# Mutating a minibinder against a DUF6682 family protein

The target is a DUF6682 family protein from Moraxellaceae.

Target sequence: MLCSVILQNVNFALDDPNNTKFSLTQKILAINSALQALVSYRPDAASYTTMMLLVAGTRQTLPSDGVRLLKVIRNRGQSGLSDAGRAIRKADMLVQDALIPDWHETTGQTTIDEYFYDSITPKDFYVYPPAPVSPVIGVDISYVRVLPTITAGTDAFPVDDYFAPAIQEWMLYLLWGGDDKQNQNYADARSHLSTFFQLLQIKAASDGAVNPKSKG

Starting binder: SKKALKNFMKNLAKQFLNFFKALFKDAPGGGGDVFDDDFFDDAQDFLNDALDDIDDDDDDFDDEDFEELMDILFDFYKSVVEARSEYKRKLLNQ

Predicted structure:
């Protein structure tokens, strides 16, 4: 979705469609605050899946906005044009080194079978067989990115739409505190903060049966 | 864990303070010389100390413990909001 959808929903909740109670600039500051709050709890919310064209050889580098790799998913074929490519599995580089010591020097192939990744070098991963010089091939990757700073309602919402309600609740929490016209409503602000925590599933562990993800 | 939740709440306070720092610099009547980087650093330190006073030796906690942490975070929010309101009220009385 566009960030304008987030802004329209918040404007409806504030009864402020013309940005007279809070400026558009203030609401965009609130979006960026909410995105940073979300990512501090859910770093995986900054995950992004895309096709990546490989360079020749085994060593590959994430896109320039990449923080760390999550997964190499599948082959995308020549120039990344195929959707029916073979899956790529994660493998252990120590085992690969032992079984095929010269694997970095083997002939490039148009189908990648395996990838190797170590979080110590978070921006690099290796593929096997090596990617060829020609033709250029693509793979699908999933990786954590640095979220773009929102500057306008025309910007794309940079995380999954699933998080839109949580972003909106944090924005409402902040905006009620920022009201210069002395219209602070602490009961409403508290409710928005509590709903933000609820939507992110941040709960006390007083009843383990109520927390299905953390069944222990 | 209680410790993990405390750290998350410290980060939320940082994001909330960054938002209000931007608002206070851009507001008519400003307050930028009163609500400077030292004010916000002191506010963050105060919140961090209040959260750290809650015992986290036990990683298990109940709804009362969670609500106590939420109350600390929200009282901090109110304190920042009220500091601005008090500053504006003093300007009006000059």

All structures here are modeled, so read every effect on binding as a prediction rather than a measurement.

## The binder's aromatic side chains

Problem: Does mutating binder phenylalanine 61 to leucine and tyrosine 77 to histidine give stronger binding than the starting design?

Solution: No; predicted binding is about the same. Loop position 61 only grazes the target with either side chain. In helix 3, Tyr77 lies against target Tyr173, Gly177 and Ala189 and hydrogen-bonds to the backbone of the first two. His77 engages only Tyr173, though new packing elsewhere, on target Trp176 and Ser194, may compensate. The starting sequence remains the working design.

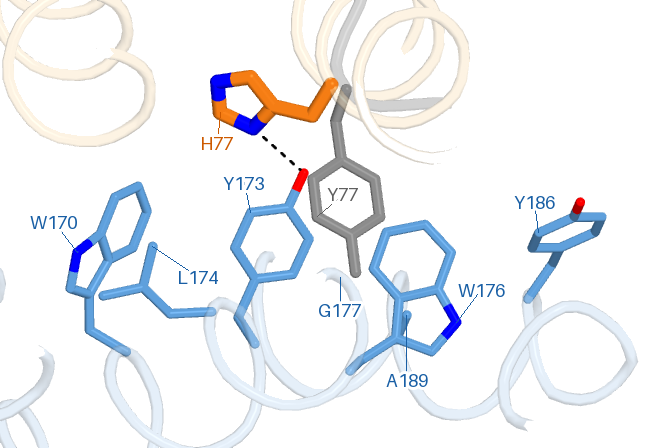
Binder tyrosine 77 to histidine near target Tyr173, Trp176 and Gly177, with the old side chain gray, the new one orange and target residues blue. Throughout, dashed lines are the polar contacts of just the one model drawn; a bond that most other predictions lack is treated as absent in the text.

Problem: Is a binder mutant with phenylalanine 19 to isoleucine and alanine 22 to serine better, worse or tied?

Solution: Far worse, by prediction. In helix 1, Phe19 covers target Leu29, Ala30 and Leu174, and Ala22 also touches Leu29. The mutant cannot be placed reliably, so its contacts are unknown. A smaller, branched side chain and an added hydroxyl may suit this nonpolar patch poorly. Both mutations are dropped.

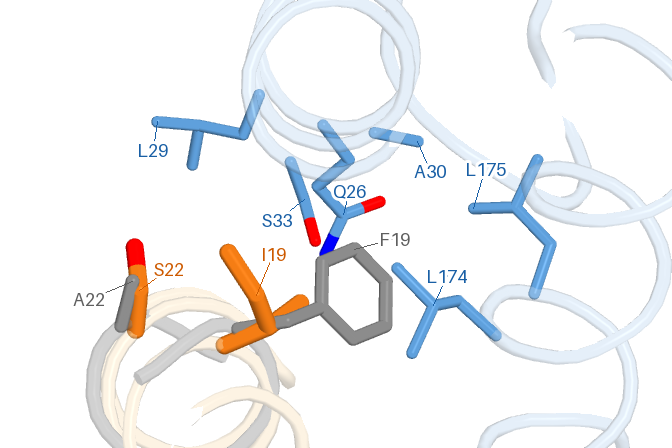
Binder phenylalanine 19 to isoleucine and alanine 22 to serine, near target Leu29, Ala30 and Leu174.

Problem: Does changing binder phenylalanine 8 to histidine and aspartate 63 to glutamate impair binding?

Solution: Yes, predicted binding suffers. Phe8, in helix 1, rests against target Ser40, Tyr41, Phe197 and Ile202. His8 keeps Tyr41 and hydrogen-bonds to the Ser40 backbone but leaves the two hydrophobic partners, plausibly a poor trade. In helix 3, Glu63 loses the aspartate's hydrogen bond to target Ser206, which could also contribute. Neither is kept.

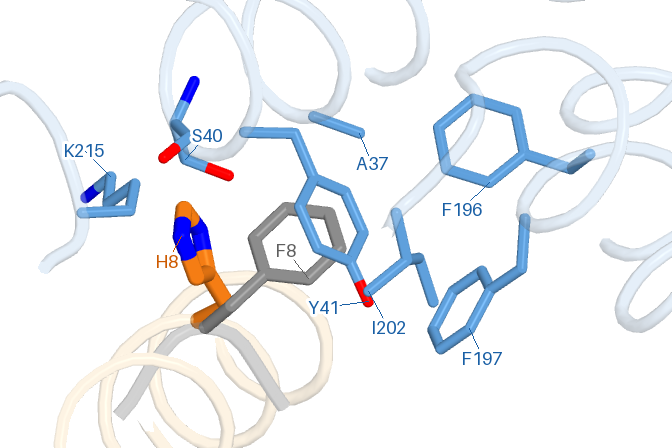
Binder phenylalanine 8 to histidine, near target Ser40, Tyr41, Phe197 and Ile202.

Problem: How does mutating binder methionine 70 to glutamine and tyrosine 77 to leucine affect binding relative to the working design?

Solution: Modeled binding weakens. In helix 3, Met70 spans target Leu193 and Phe197, whereas polar Gln70 touches only Phe197. Leu77 still meets target Tyr173 but has no hydroxyl to bond with the target backbone. Either loss could explain the result, and the mutant is set aside.

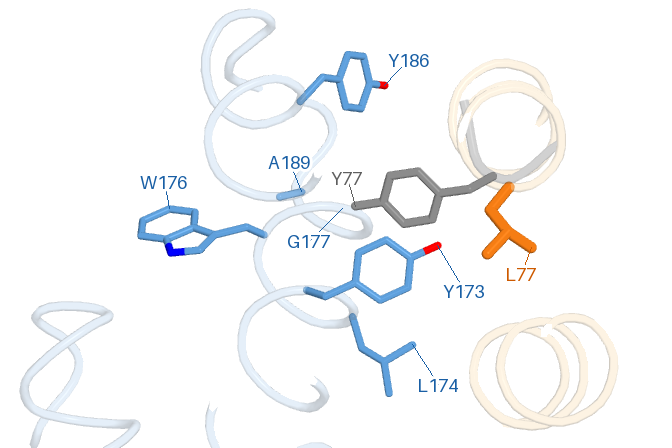
Binder tyrosine 77 to leucine, beside target Tyr173, Gly177 and Ala189.

Problem: Which label fits binder phenylalanine 19 to glutamine with tyrosine 77 to arginine: better, worse or tie?

Solution: Worse, by a large predicted margin. No dependable bound arrangement emerges, and the mutant is discarded. The original rings cover the target around Leu29 and Tyr173, respectively; an amide and a charged group are probably costlier to bury there.

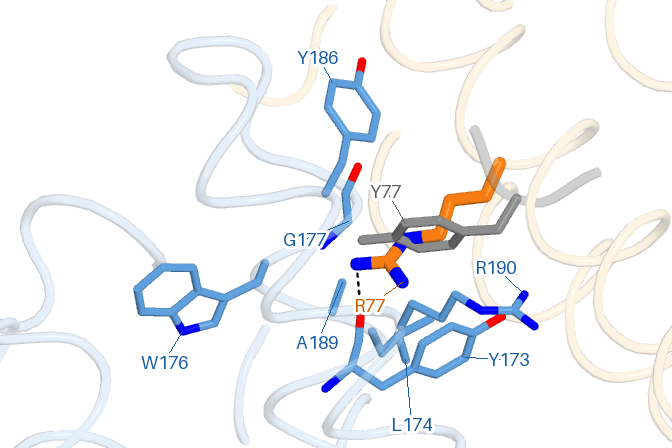
Binder tyrosine 77 to arginine, beside target Tyr173, Gly177 and Arg190.

Problem: Is binding impaired by binder phenylalanine 8 to tyrosine with phenylalanine 19 to glutamate?

Solution: Yes, the predicted impairment is severe, and neither mutation is kept. The complex is too uncertain to assign contacts. A carboxylate facing target Leu29 and Leu174 is a likely liability, but its effect cannot be separated from that of the new hydroxyl at binder position 8.

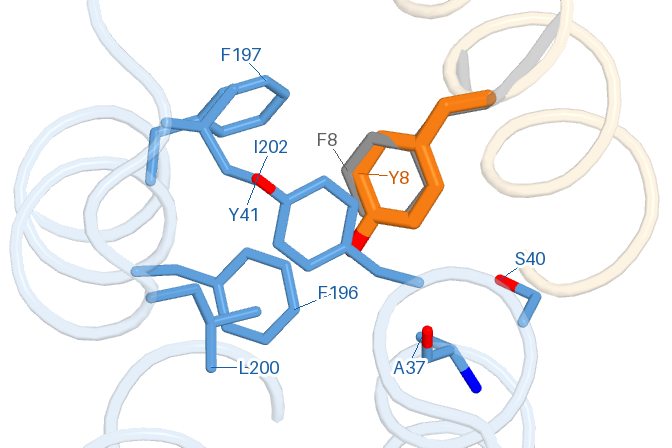
Binder phenylalanine 8 to tyrosine, laid onto the working design's pose near target Tyr41, Phe197 and Ile202.

## Polar contacts along the binder's helices

Problem: Does mutating binder valine 81 to asparagine and serine 85 to alanine strengthen binding?

Solution: No; computed binding roughly matches the working design, which stays. In helix 3, Val81 contacts target Gly177 and Tyr186; Asn81 instead hydrogen-bonds to the Gly177 backbone and touches Gly178. Ala85 gives up the serine's hydrogen bond to target Gln184. The binder shifts, its Gln15 gaining hydrogen bonds to target Ser40 and Tyr41 while its Phe8 and Met9 lose some packing. These changes may cancel.

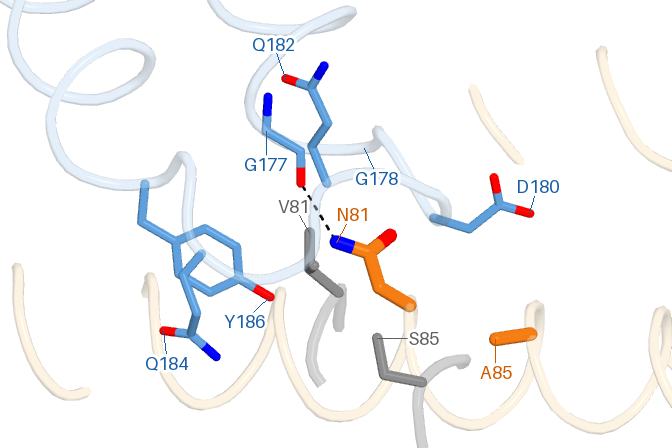
Binder valine 81 to asparagine and serine 85 to alanine, near target Gly177, Gln184 and Tyr186.

Problem: Does binder glutamine 15 to methionine with aspartate 71 to valine come out better, worse or tied?

Solution: The prediction is much worse, so both are dropped. In helix 1, Gln15 has a backbone hydrogen bond with target Ser33 and lies against Gln36 and Ala37. In helix 3, Asp71 forms a salt bridge with target Arg190. Valine cannot supply that charge pairing, which may matter, though the mutant has no trustworthy placement to inspect.

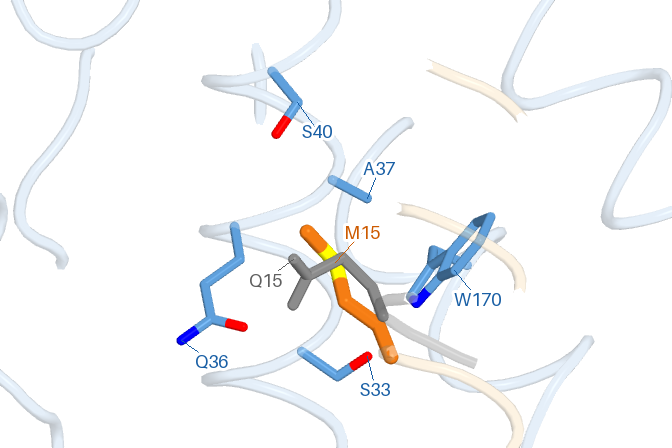
Binder glutamine 15 to methionine, near target Ser33, Gln36, Ala37 and Ser40.

Problem: Does binder glutamine 15 to methionine harm binding when paired with phenylalanine 66 to tyrosine?

Solution: Yes, binding is expected to weaken. Met15 retains target Gln36 and Ala37 but loses the Ser33 hydrogen bond, while Tyr66, in helix 3, keeps the phenylalanine's contacts with target Phe197 and Lys203. Binder Phe16 also leaves target Trp170. Both Met15 mutants fare poorly, suggesting that glutamine suits this partly polar site, although neither isolates it. The working design stands.

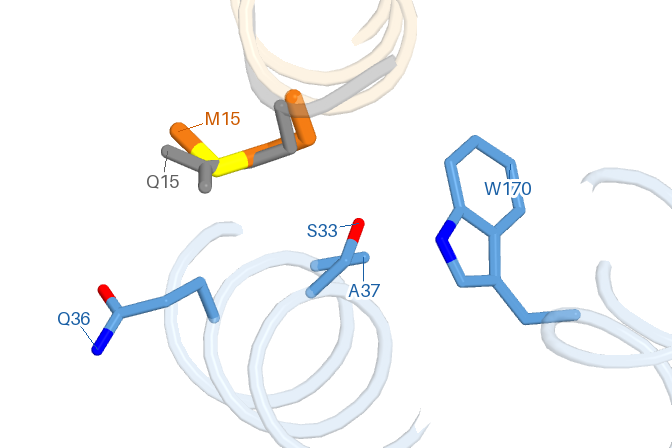
Binder glutamine 15 to methionine, beside target Ser33, Gln36, Ala37 and Trp170.

## Around target Tyr41 and Leu29

Problem: Does mutating binder phenylalanine 8 to methionine and phenylalanine 61 to leucine bring stronger binding?

Solution: Yes, stronger binding is predicted. Met8 keeps target Tyr41 and Ile202 while giving up Ser40 and Phe197, and Leu61 remains peripheral. Elsewhere, binder Phe19 gains target Ser33 and binder Met70 gains target Ser194, while binder Phe16 loses target Leu174. A flexible nonpolar side chain may help helix 1 settle, but the contacts offer no clear explanation. Both mutations enter the working design.

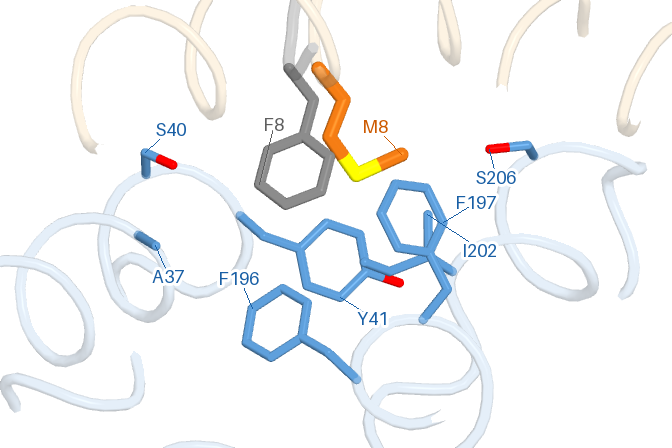
Binder phenylalanine 8 to methionine, near target Tyr41, Phe197 and Ile202.

Problem: Is the mutant with binder phenylalanine 19 to tyrosine and serine 85 to lysine better, worse or tied?

Solution: Better, by prediction. Tyr19 preserves the ring's contacts with target Leu29, Ala30, Ser33 and Leu174, and adds packing and a hydrogen bond with Gln26. Binder position 85 only brushes target Gln184 before and after, while binder Glu82 gains a hydrogen bond to target Tyr186. The added hydroxyl plausibly helps, but Lys85 may contribute too. Both are carried forward.

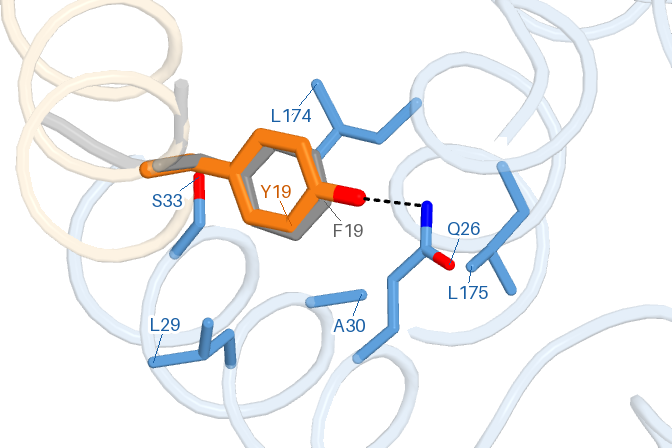
Binder phenylalanine 19 to tyrosine, near target Gln26, Leu29 and Leu174.

Problem: Does changing binder methionine 8 to phenylalanine and tyrosine 77 to histidine impair binding?

Solution: Yes, modeled binding is impaired. Met8 here touches only target Tyr41, and Phe8 adds Phe197 and Ile202. His77 bonds only to target Tyr173, whereas Tyr77 bonds to the backbone of Tyr173, Leu174 and Gly177 and touches Tyr186. Since His77 appeared earlier in a tie, it cannot simply take the blame; losing Met8 may matter as well. Neither mutation is kept.

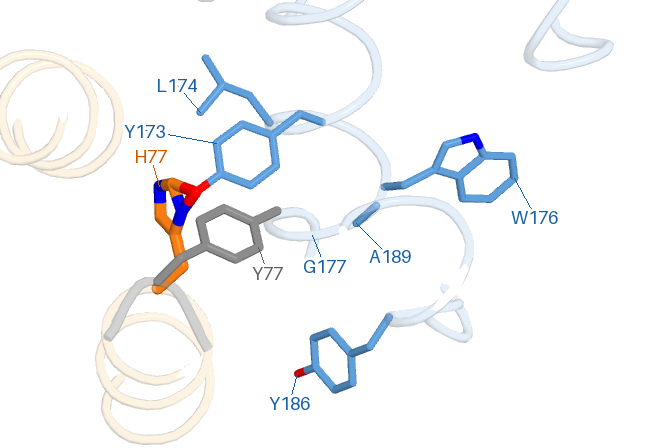
Binder tyrosine 77 to histidine, beside target Tyr173, Leu174, Gly177 and Tyr186.

## Around target Trp170 and Tyr173

Problem: Does mutating binder serine 1 to leucine and phenylalanine 16 to leucine improve on the working design?

Solution: No, predicted binding weakens sharply. At the binder's N-terminus, Leu1 loses the serine's backbone-to-backbone hydrogen bond with target Ser206. In helix 1, Leu16 meets target Tyr173 instead of Trp170. Packing on target Ala37, Phe196 and Lys203 also disappears, suggesting that the pair loosens the interface more widely. The mutant is dropped.

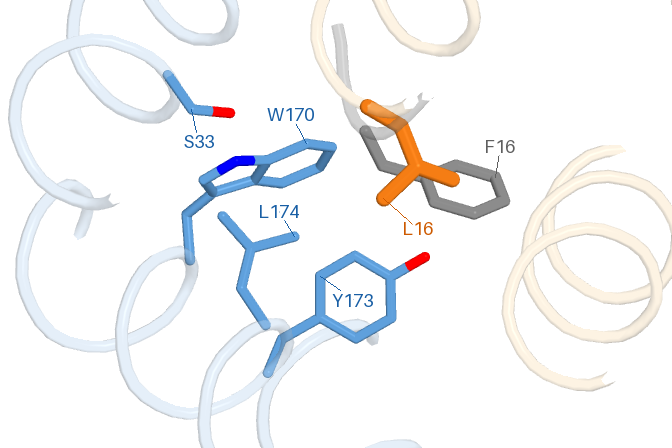
Binder phenylalanine 16 to leucine, near target Trp170 and Tyr173.

Problem: Which describes binder phenylalanine 16 to isoleucine with aspartate 63 to glutamate: better, worse or tie?

Solution: A predicted tie, leaving the working design unchanged. Ile16 keeps target Trp170 and adds Tyr173, so a ring seems dispensable here. Glu63 loses the salt bridge that Asp63 now makes with target Lys203, a loss that is apparently minor or offset.

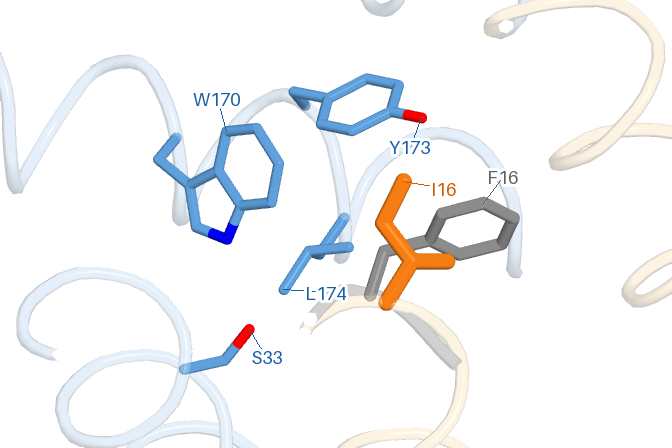
Binder phenylalanine 16 to isoleucine, near target Trp170 and Tyr173.

Problem: Does binding suffer with binder serine 1 to arginine and phenylalanine 74 to valine?

Solution: Yes, the computed loss is large. In helix 3, Phe74 nestles among target Tyr173, Tyr186, Ala189, Arg190 and Leu193. Val74 reaches only Arg190, probably leaving this site underfilled. Arg1 also loses the backbone bond to target Ser206, so either mutation may be responsible, and neither is kept.

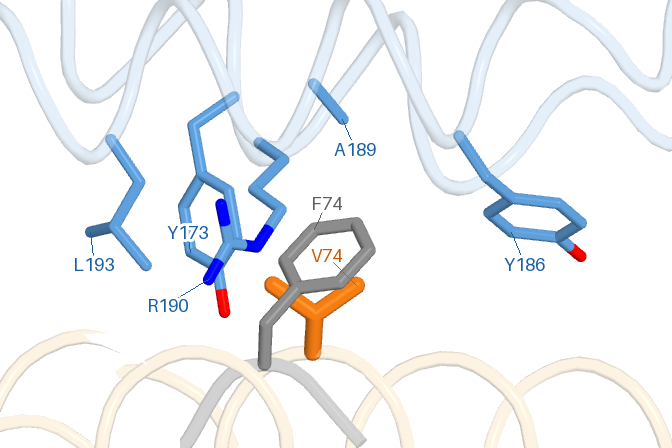
Binder phenylalanine 74 to valine, among target Tyr173, Tyr186, Arg190 and Leu193.

## The whole interface

The best design by prediction carries phenylalanine 8 to methionine, phenylalanine 19 to tyrosine, phenylalanine 61 to leucine and serine 85 to lysine.

Final binder: SKKALKNMMKNLAKQFLNYFKALFKDAPGGGGDVFDDDFFDDAQDFLNDALDDIDDDDDDLDDEDFEELMDILFDFYKSVVEARKEYKRKLLNQ

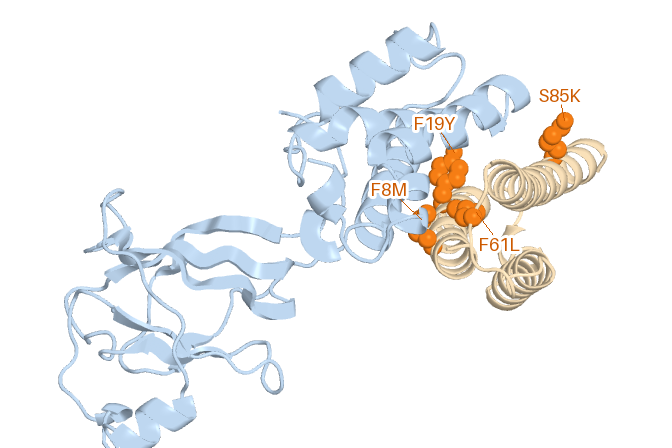
The final complex, with the target pale blue, the binder pale orange and side chains that differ from the start as orange spheres.

The predictions favor a largely nonpolar face on binder helices 1 and 3, supported by polar contacts. Because mutations come in pairs, each positional preference is an inference.

On helix 1, they favor methionine at 8 beside target Tyr41, glutamine at 15, and a hydrophobic residue at 16 that reaches target Trp170. Position 19 appears to need a ring, preferably tyrosine, which covers target Leu29 and Leu174 while bonding to Gln26.

On helix 3, they favor Met70 and Phe74 against target Leu193, Tyr77 bonding to the target backbone, and Asp71 opposite target Arg190. Binder positions 61, 81 and 85 appear more tolerant.

The predictions argue against removing the ring at binder position 19, shrinking Phe74, replacing Tyr77 with leucine or arginine, making positions 8 or 70 polar, or substituting a bulky residue for Ser1.